User: The target is LprB, a putative lipoprotein from Mycobacterium bovis. Where does this 67-residue minibinder sit on it?

Target sequence: CSDSGDNKPGATIPSTPANAEGRHGPFFPQCGGVSDQTVTELTRVTGLVNTAKNSVGCQWLAGGGILGPHFSFSWYRGSPIGRERKTEELSRASVEDINIDGHSGFIAIGNEPSLGDSLCEVGIQFSDDFIEWSVSFSQKPFPPPCDIAKELTRQSIANSK

Starting binder: PESPAAKLFRYMKEVLEAVRQDPSDMSPDDKIDNYIYELSDKTEDPEDRKFIIDHFRRIRLYVRFNL

This is the structural model for those sequences.
């Protein structure tokens, strides 16, 4: 089913068991309200293509494919951020607490020996929801990934309704 | 002989198929994460297990965008 924002539920009310209404945070527009141009300007990666765009997130890739530069916004409704944090702790060089604009979450840094700290992911909690920006580079030079991830997150928070 | 990119897509497709075949009422995001962990758990080669976990998010995103 494709119904989002159930303002006027009708005779076709979707199944409720998997995503029953909980205490949700704000509404996030598509891609967290961040344009393709903004992603390109912040990351300085040319040739980015928005390869996926729907109500749950957006993905940008460059010509290098899935193992090249990779940027994404994700919106998880009714999912525990703590579980995501634990997954990050399995693979990332560091995972720390962060607060952005009064909202708690985590910031995670990925390290590649040939690149250094080339990946940064920021997850921010909103009641029973969270959002996550992931910023990953595959070659030098690249701008500081955590500065980018934090700025993208700030913009998505500002764009939320 | 399998390139890293080809290996990643094979894992992505395996998880996607597992989620598509699961009739339970579990949320899609929970199914995806559970199947990635299951894939890692049943993979014998330690380097391949590490590869799956290191690319956890890319596998999840591929599946989320292709369901």
């Amino acid at each position: 089913c494709s119904d989002s924002g159930d303002n006027k539920p009708g005779a076709t009310i979707p199944s409720t068991p998997a995503n029953a209404e909980g205490r949700h945070g704000p509404f996030f527009p598509q891609c967290g309200g961040v344009s393709d141009q903004t992603v390109t300007e912040l990351t300085r990666v040319t040739g980015l293509v928005n390869t996926a765009k729907n109500s749950v997130g957006c993905q940008w890739l460059a010509g290098g494919g899935i193992l090249g530069p990779h940027f994404s916004f994700s919106w998880y409704r009714g999912s525990p951020i703590g579980r995501e944090r634990k997954t990050e702790e399995l693979s990332r060089a560091s995972v720390e607490d962060i607060n952005i604009d009064g909202h708690s979450g985590f910031i995670a840094i990925g390290n590649e020996p040939s690149l250094g700290d080339s990946l940064c992911e920021v997850g921010i909690q909103f009641s029973d929801d969270f959002i996550e920006w992931s910023v990953s580079f595959s070659q030098k030079p690249f701008p500081p990934p955590c500065d980018i991830a934090k700025e993208l997150t700030r913009q998505s928070i500002a764009n939320s309704k | 002989p399998e390139s890293p990119a080809a290996k990643l897509f094979r894992y992505m497709k395996e998880v996607l198929e597992a989620v598509r075949q699961d009739p339970s009422d579990m949320s899609p995001d929970d199914k995806i994460d559970n199947y990635i962990y299951e894939l890692s758990d049943k993979t014998e080669d330690p380097e391949d297990r590490k590869f799956i976990i290191d690319h956890f998010r890319r596998i999840r995103l591929y599946v989320r965008f292709n369901l």

Advisor: The site spans a sheet bearing target S72, S74, E121 and E132, a helical stretch from R83 to S91, and a loop presenting I66 and L67. Binder helix 3 lies across the sheet, helix 1 meets the loop, and helix 2 meets the helical stretch. All structures and binding effects described here, however plausible, are computed rather than measured.

User: How does the candidate M26Y+Y37T+I53Q fare?

Advisor: It probably scores below the start, which remains the running best. Binder Y37 in helix 2 and I53 in helix 3 both rest against target L90, and Y37 hydrogen-bonds to target T87. Their polar replacements do neither. In the binder's loop, Y26 reaches target G5 through K8, apparently too little compensation.

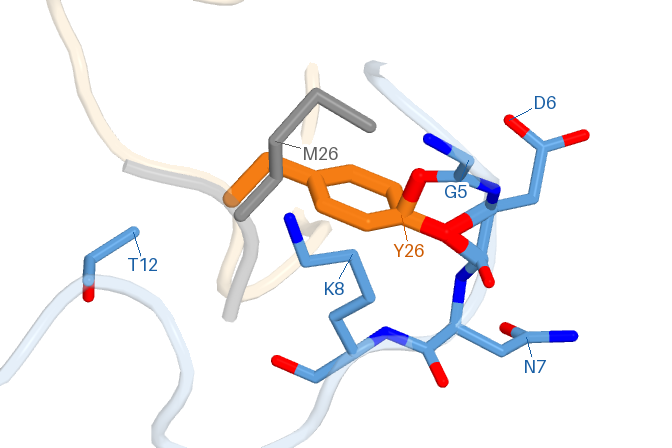
M26Y near target G5 through K8, with the old side chain gray, the new one orange and target residues blue. Only one of the repeated predictions is pictured each time, with dashes for its possible hydrogen bonds; a bond that most other predictions lack is treated as absent in the text.

User: What about S27E?

Advisor: It scores level with the start and is not kept. Neither serine nor glutamate holds a lasting target contact from this loop position.

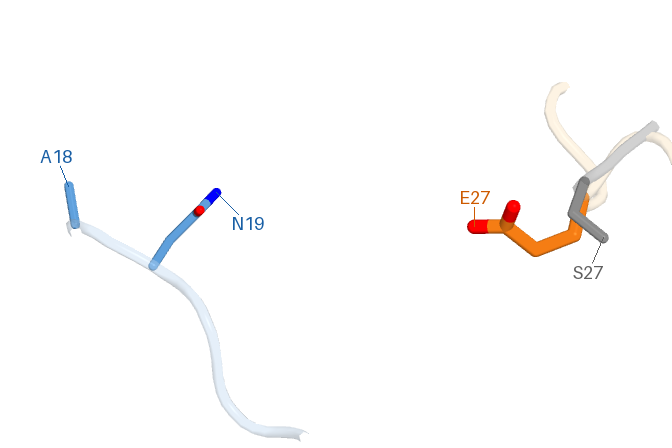
S27E with target A18 and N19.

User: And F9L+R64I?

Advisor: This also roughly ties, so the start stays. In helix 1, leucine only grazes target I66, where phenylalanine packed. In helix 3, isoleucine loses the arginine's hydrogen bonds to the backbone of target V56 and W75. The contacts do not explain why these losses cost so little.

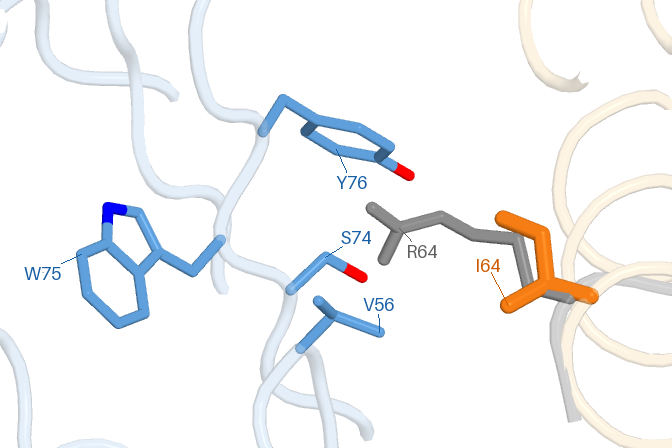
R64I with target V56, W75 and Y76.

User: What does A5W+I53H do?

Advisor: It scores far below the start. Tryptophan in helix 1 covers target I66 as well as L67, but histidine in helix 3 gives up target L90 and merely brushes S91. Lost hydrophobic packing or added bulk could be responsible; neither substitution is tested alone.

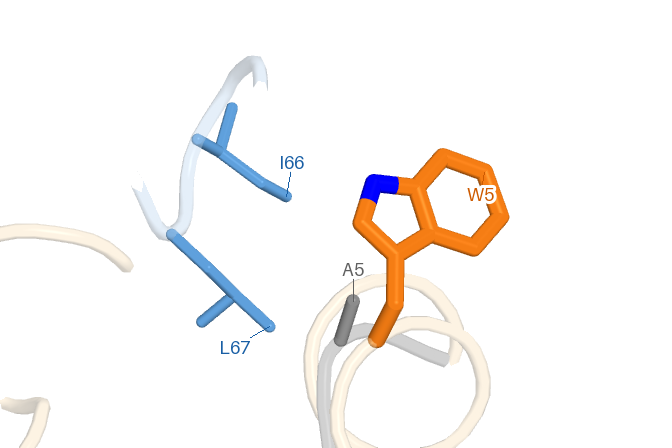
A5W with target I66 and L67.

User: How about H55Y+R58M?

Advisor: The result is about even, and neither is kept. In helix 3, Y55 sits more fully against target L67 than histidine did. M58 packs against target I66 and H70 but lacks the arginine's hydrogen bonds to I66 and S136. Added packing may offset lost polar contacts.

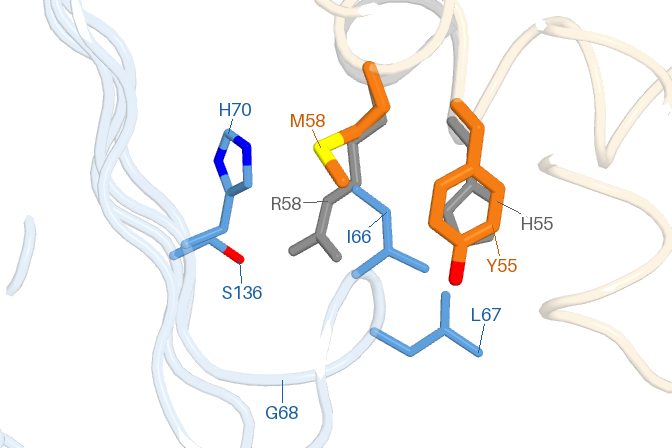
H55Y+R58M with target I66, L67, H70 and S136.

User: What happens with R60K?

Advisor: It scores above the start and becomes the running best. This helix 3 lysine keeps the packing against target Y76 and the salt bridge to E84, while dropping a hydrogen bond to Y76. Binder F65 also gains contact with target V56. Perhaps the slimmer cation fits more easily between the aromatic ring and the acid.

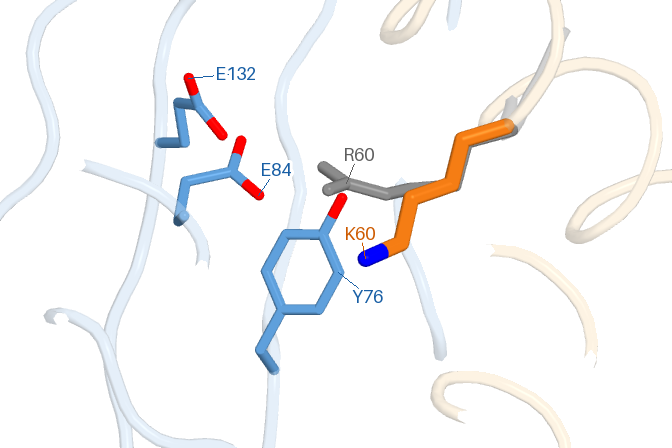
R60K with target Y76, E84 and E132.

User: And S27E on this background?

Advisor: It scores about the same as the running best and is set aside. The loop glutamate only skims target R77, and binder D30 loses its salt bridge to target R83.

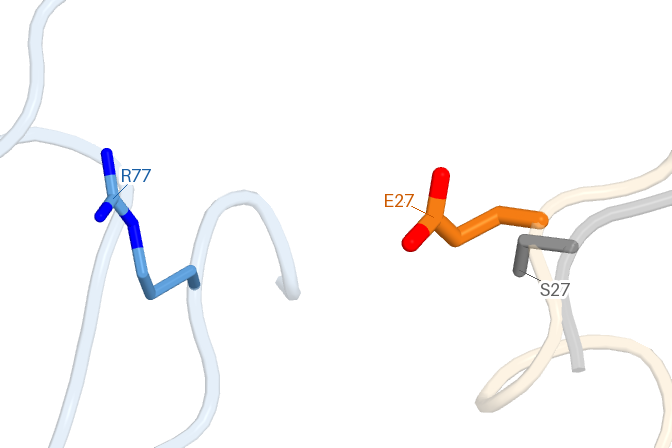
S27E with target R77.

User: What comes of L8N+R57K+R58L?

Advisor: That candidate scores below the running best. Binder positions 8, 9 and 12 in helix 1 all lose their packing against target I66. In helix 3, K57 still pairs with the target's glutamates, while L58 touches target I66 and H70 without the arginine's hydrogen bonds. A polar asparagine loosening helix 1 is one plausible cause.

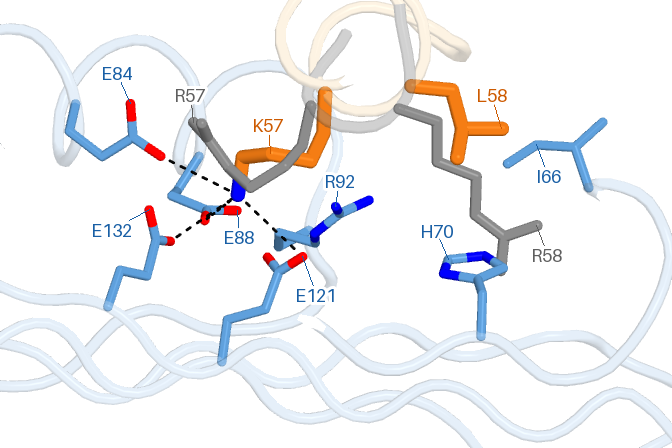
R57K+R58L with target I66, H70, E84, E88, E121 and E132.

User: How does F9R+S27E compare?

Advisor: It scores slightly above the running best, and both substitutions carry forward. R9 lies against target I66 as phenylalanine did, presumably through its aliphatic stem, and E27 has no stable partner. Binder R57 gains hydrogen bonds to target S72 and S74 but loses its bridge to E88. Since S27E alone changes little, F9R or the pairing may supply the small gain.

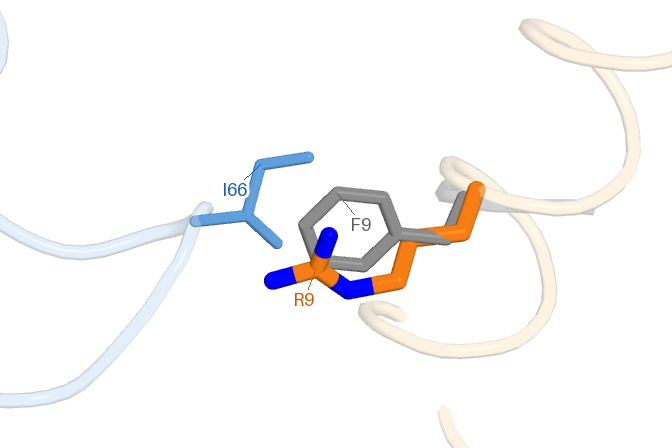
F9R with target I66.

User: What about D29Y?

Advisor: It scores far below the running best. The helix 2 aspartate sits against target Y76, and with tyrosine the binder can no longer be placed reliably. The ring may be too bulky there, though there are no dependable contacts to confirm it.

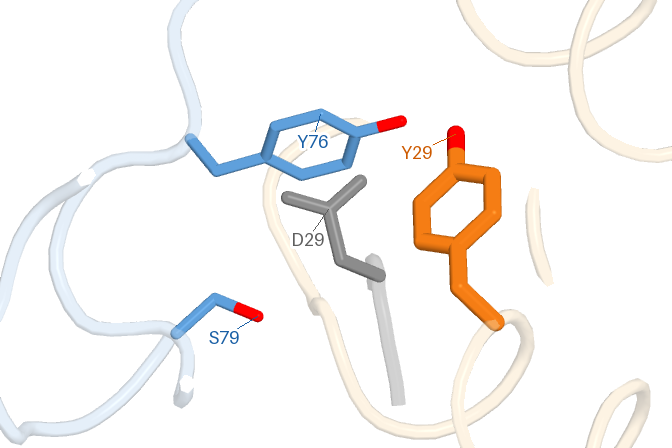
D29Y with target Y76 and S79.

User: And P4L+R9E+D41E?

Advisor: It comes out level, leaving the running best unchanged. In helix 1, position 4 grazes target L67 either way, and E9 lets go of target I66, suggesting that contact is dispensable. Position 41 in helix 2 has no regular partner with either acid.

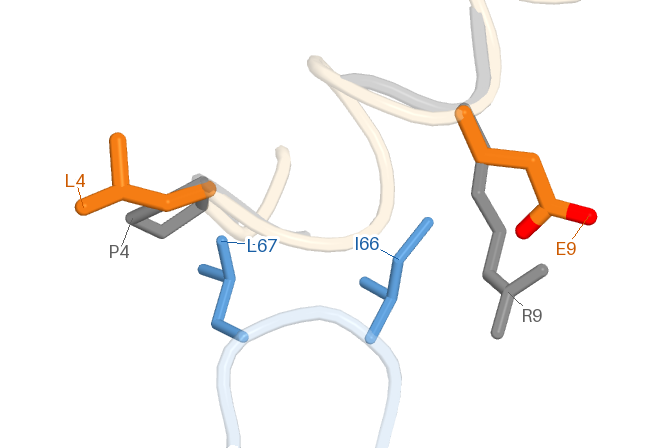
P4L+R9E with target I66 and L67.

User: What does D30E+S40I+D54K give?

Advisor: This candidate scores above the running best and replaces it. In helix 3, K54 retains the backbone hydrogen bond to target R92 and adds a salt bridge to E112. In helix 2, E30 still leans on target R83 but loses its salt bridge, while binder E27 forms one with that arginine. Position 40 stays off the interface. Better charge matching at 54 is a reasonable explanation, but no variant isolates it.

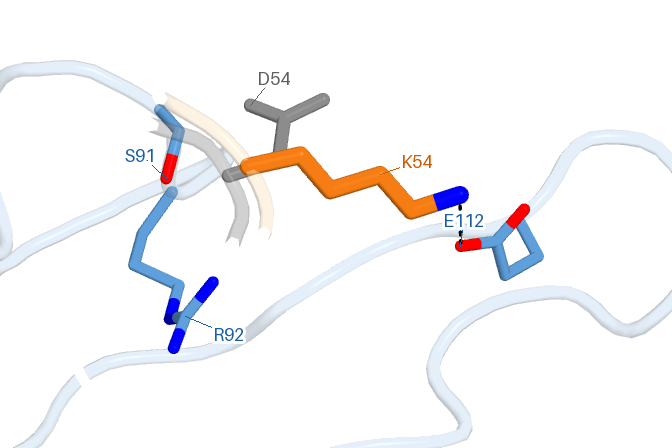
D54K with target S91, R92 and E112.

User: How about R58K+L61Q+F65Y?

Advisor: It scores below the running best. All three lie in helix 3. Q61 hydrogen-bonds to target S72 and S74, which leucine hardly reached. Y65 bonds to the backbone of target C58 but leaves N54, and K58 loses the hydrogen bond to target H70. The new polar groups may not repay the cost of shedding water, and binder I53 also slips off target L90.

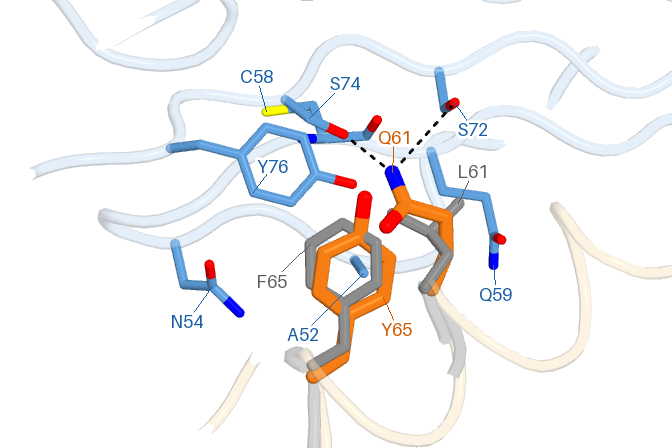
L61Q+F65Y with target N54, C58, S72 and S74.

User: What happens with M12Q+Q21A+R57G?

Advisor: It scores on a par with the running best and is not adopted. Glycine removes all of binder R57's contacts, including hydrogen bonds to target S72, S74 and S134 and salt bridges to E84, E121 and E132. In helix 1, Q12 retreats from target I66, and position 21 remains uninvolved. The contacts do not explain the tie, a reminder that a richly connected residue need not add much predicted affinity.

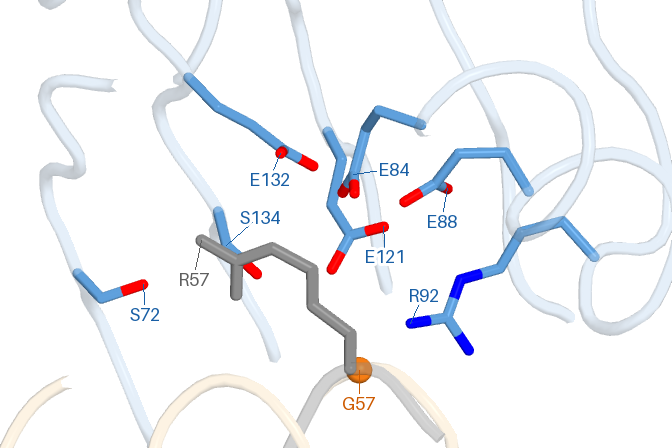
R57G with target S72, E84, E121, E132 and S134.

User: And H55V+R64M?

Advisor: This pair scores below the running best. V55 loses a faint contact with target L67. M64 stays against target Y76 but gives up V56 and the hydrogen bonds to the target backbone. Those bonds may matter, yet the earlier candidate containing R64I loses them and ties, so they cannot be the whole explanation.

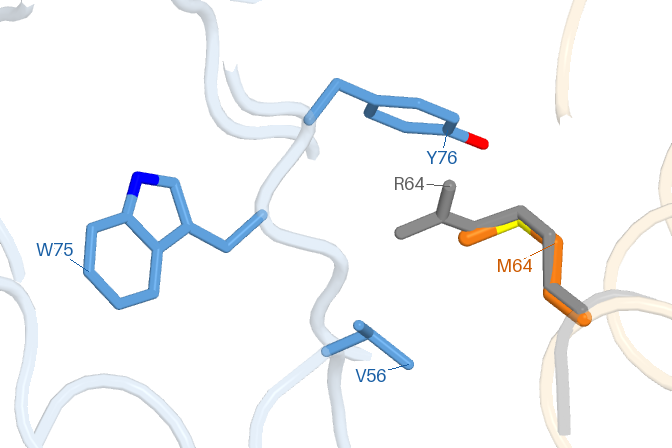
R64M with target V56, W75 and Y76.

User: How does R9Y+K54W+F65L do?

Advisor: It roughly matches the running best, which stays. Y9 settles against target I66. W54 trades the salt bridge to target E112 for packing along G110 through E112 and L119. The smaller L65 keeps target A52 and G57 and makes a backbone hydrogen bond to N54, but covers less of that patch. Gains and losses may cancel.

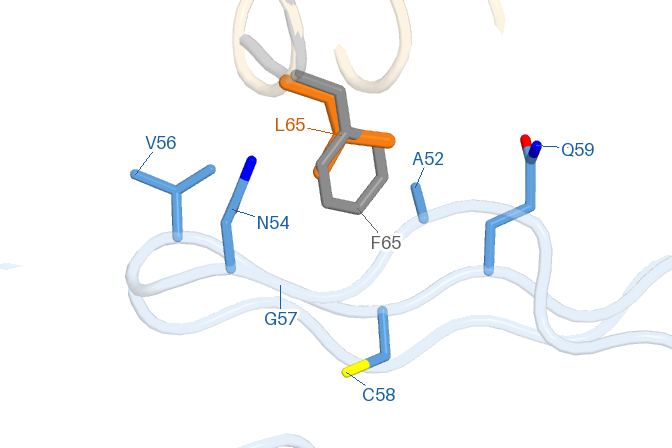
F65L with target A52, N54 and V56 through Q59.

User: What about D33E+L61N+R64H?

Advisor: It scores below the running best. E33 in helix 2 keeps the bridge to target R83 and bonds to T87, but approaches the like-charged E84. N61 adds a hydrogen bond to target S72, while H64 keeps the bond to the backbone of target V56 and loses that to W75. Charge repulsion, a buried amide or histidine's shorter reach could each contribute.

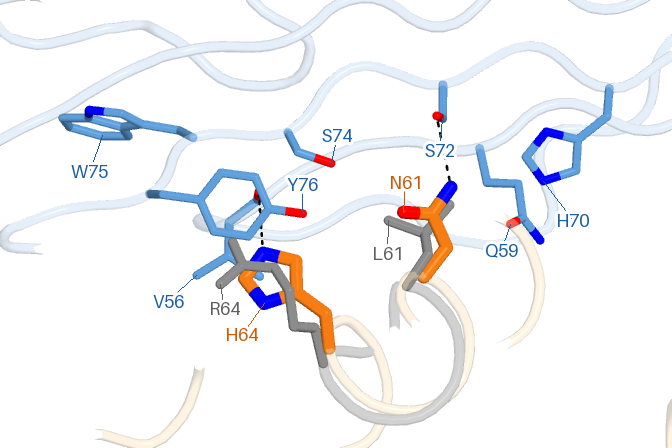
L61N+R64H with target V56, S72, W75 and Y76.

User: And D29Y+R57Y+K60V?

Advisor: It scores far below the running best. No trustworthy arrangement of the complex emerges, so new contacts cannot be read. The substitutions remove both helix 3 cations that pair with target E84, but D29Y has a similar effect alone and may be sufficient.

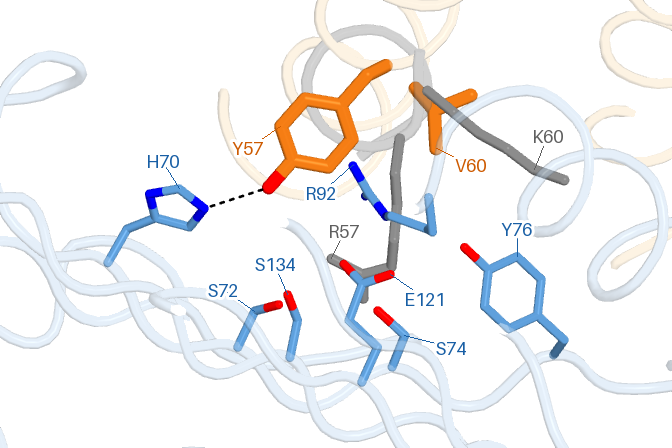
R57Y+K60V with target S72, S74, Y76 and E121.

User: Which design ranks highest overall?

Advisor: The one carrying F9R+S27E+D30E+S40I+D54K+R60K. It scores far above the start, and its interface is predicted with confidence.

Final binder: PESPAAKLRRYMKEVLEAVRQDPSDMEPDEKIDNYIYELIDKTEDPEDRKFIIKHFRRIKLYVRFNL

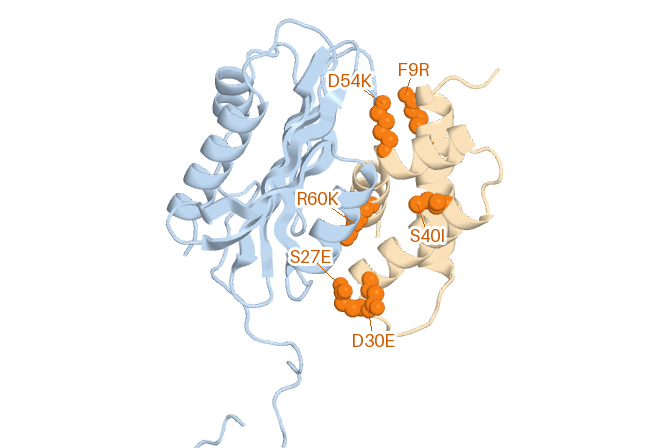
The final complex, with the target pale blue, the binder pale orange and side chains that differ from the start as orange spheres.

User: What does this target want from a binder?

Advisor: The predictions favor a positively charged helix 3. Lysine at binder position 60, beside target Y76 and E84, has the clearest support. Lysine at 54, facing target E112, belongs to a favorable combination, though tryptophan appears tolerated there. Binder R57, R58 and R64 supply hydrogen bonds, but each is replaced in a candidate that ties, so none looks indispensable.

They also favor nonpolar cover on three patches: binder L8 and M12 on target I66, binder Y37, I53 and F56 on target L90, and binder F65 on the surface around target A52 and G57. Acids at binder positions 27 and 33 complement target R83, and the small D29 fits beside target Y76.

The clearest thing to avoid is tyrosine at binder position 29. Candidates with polar replacements at 8, 53 or 61, or tryptophan at 5, also tend to score lower, although those substitutions only appear alongside others. Extra hydrogen bonds alone do not ensure stronger predicted binding.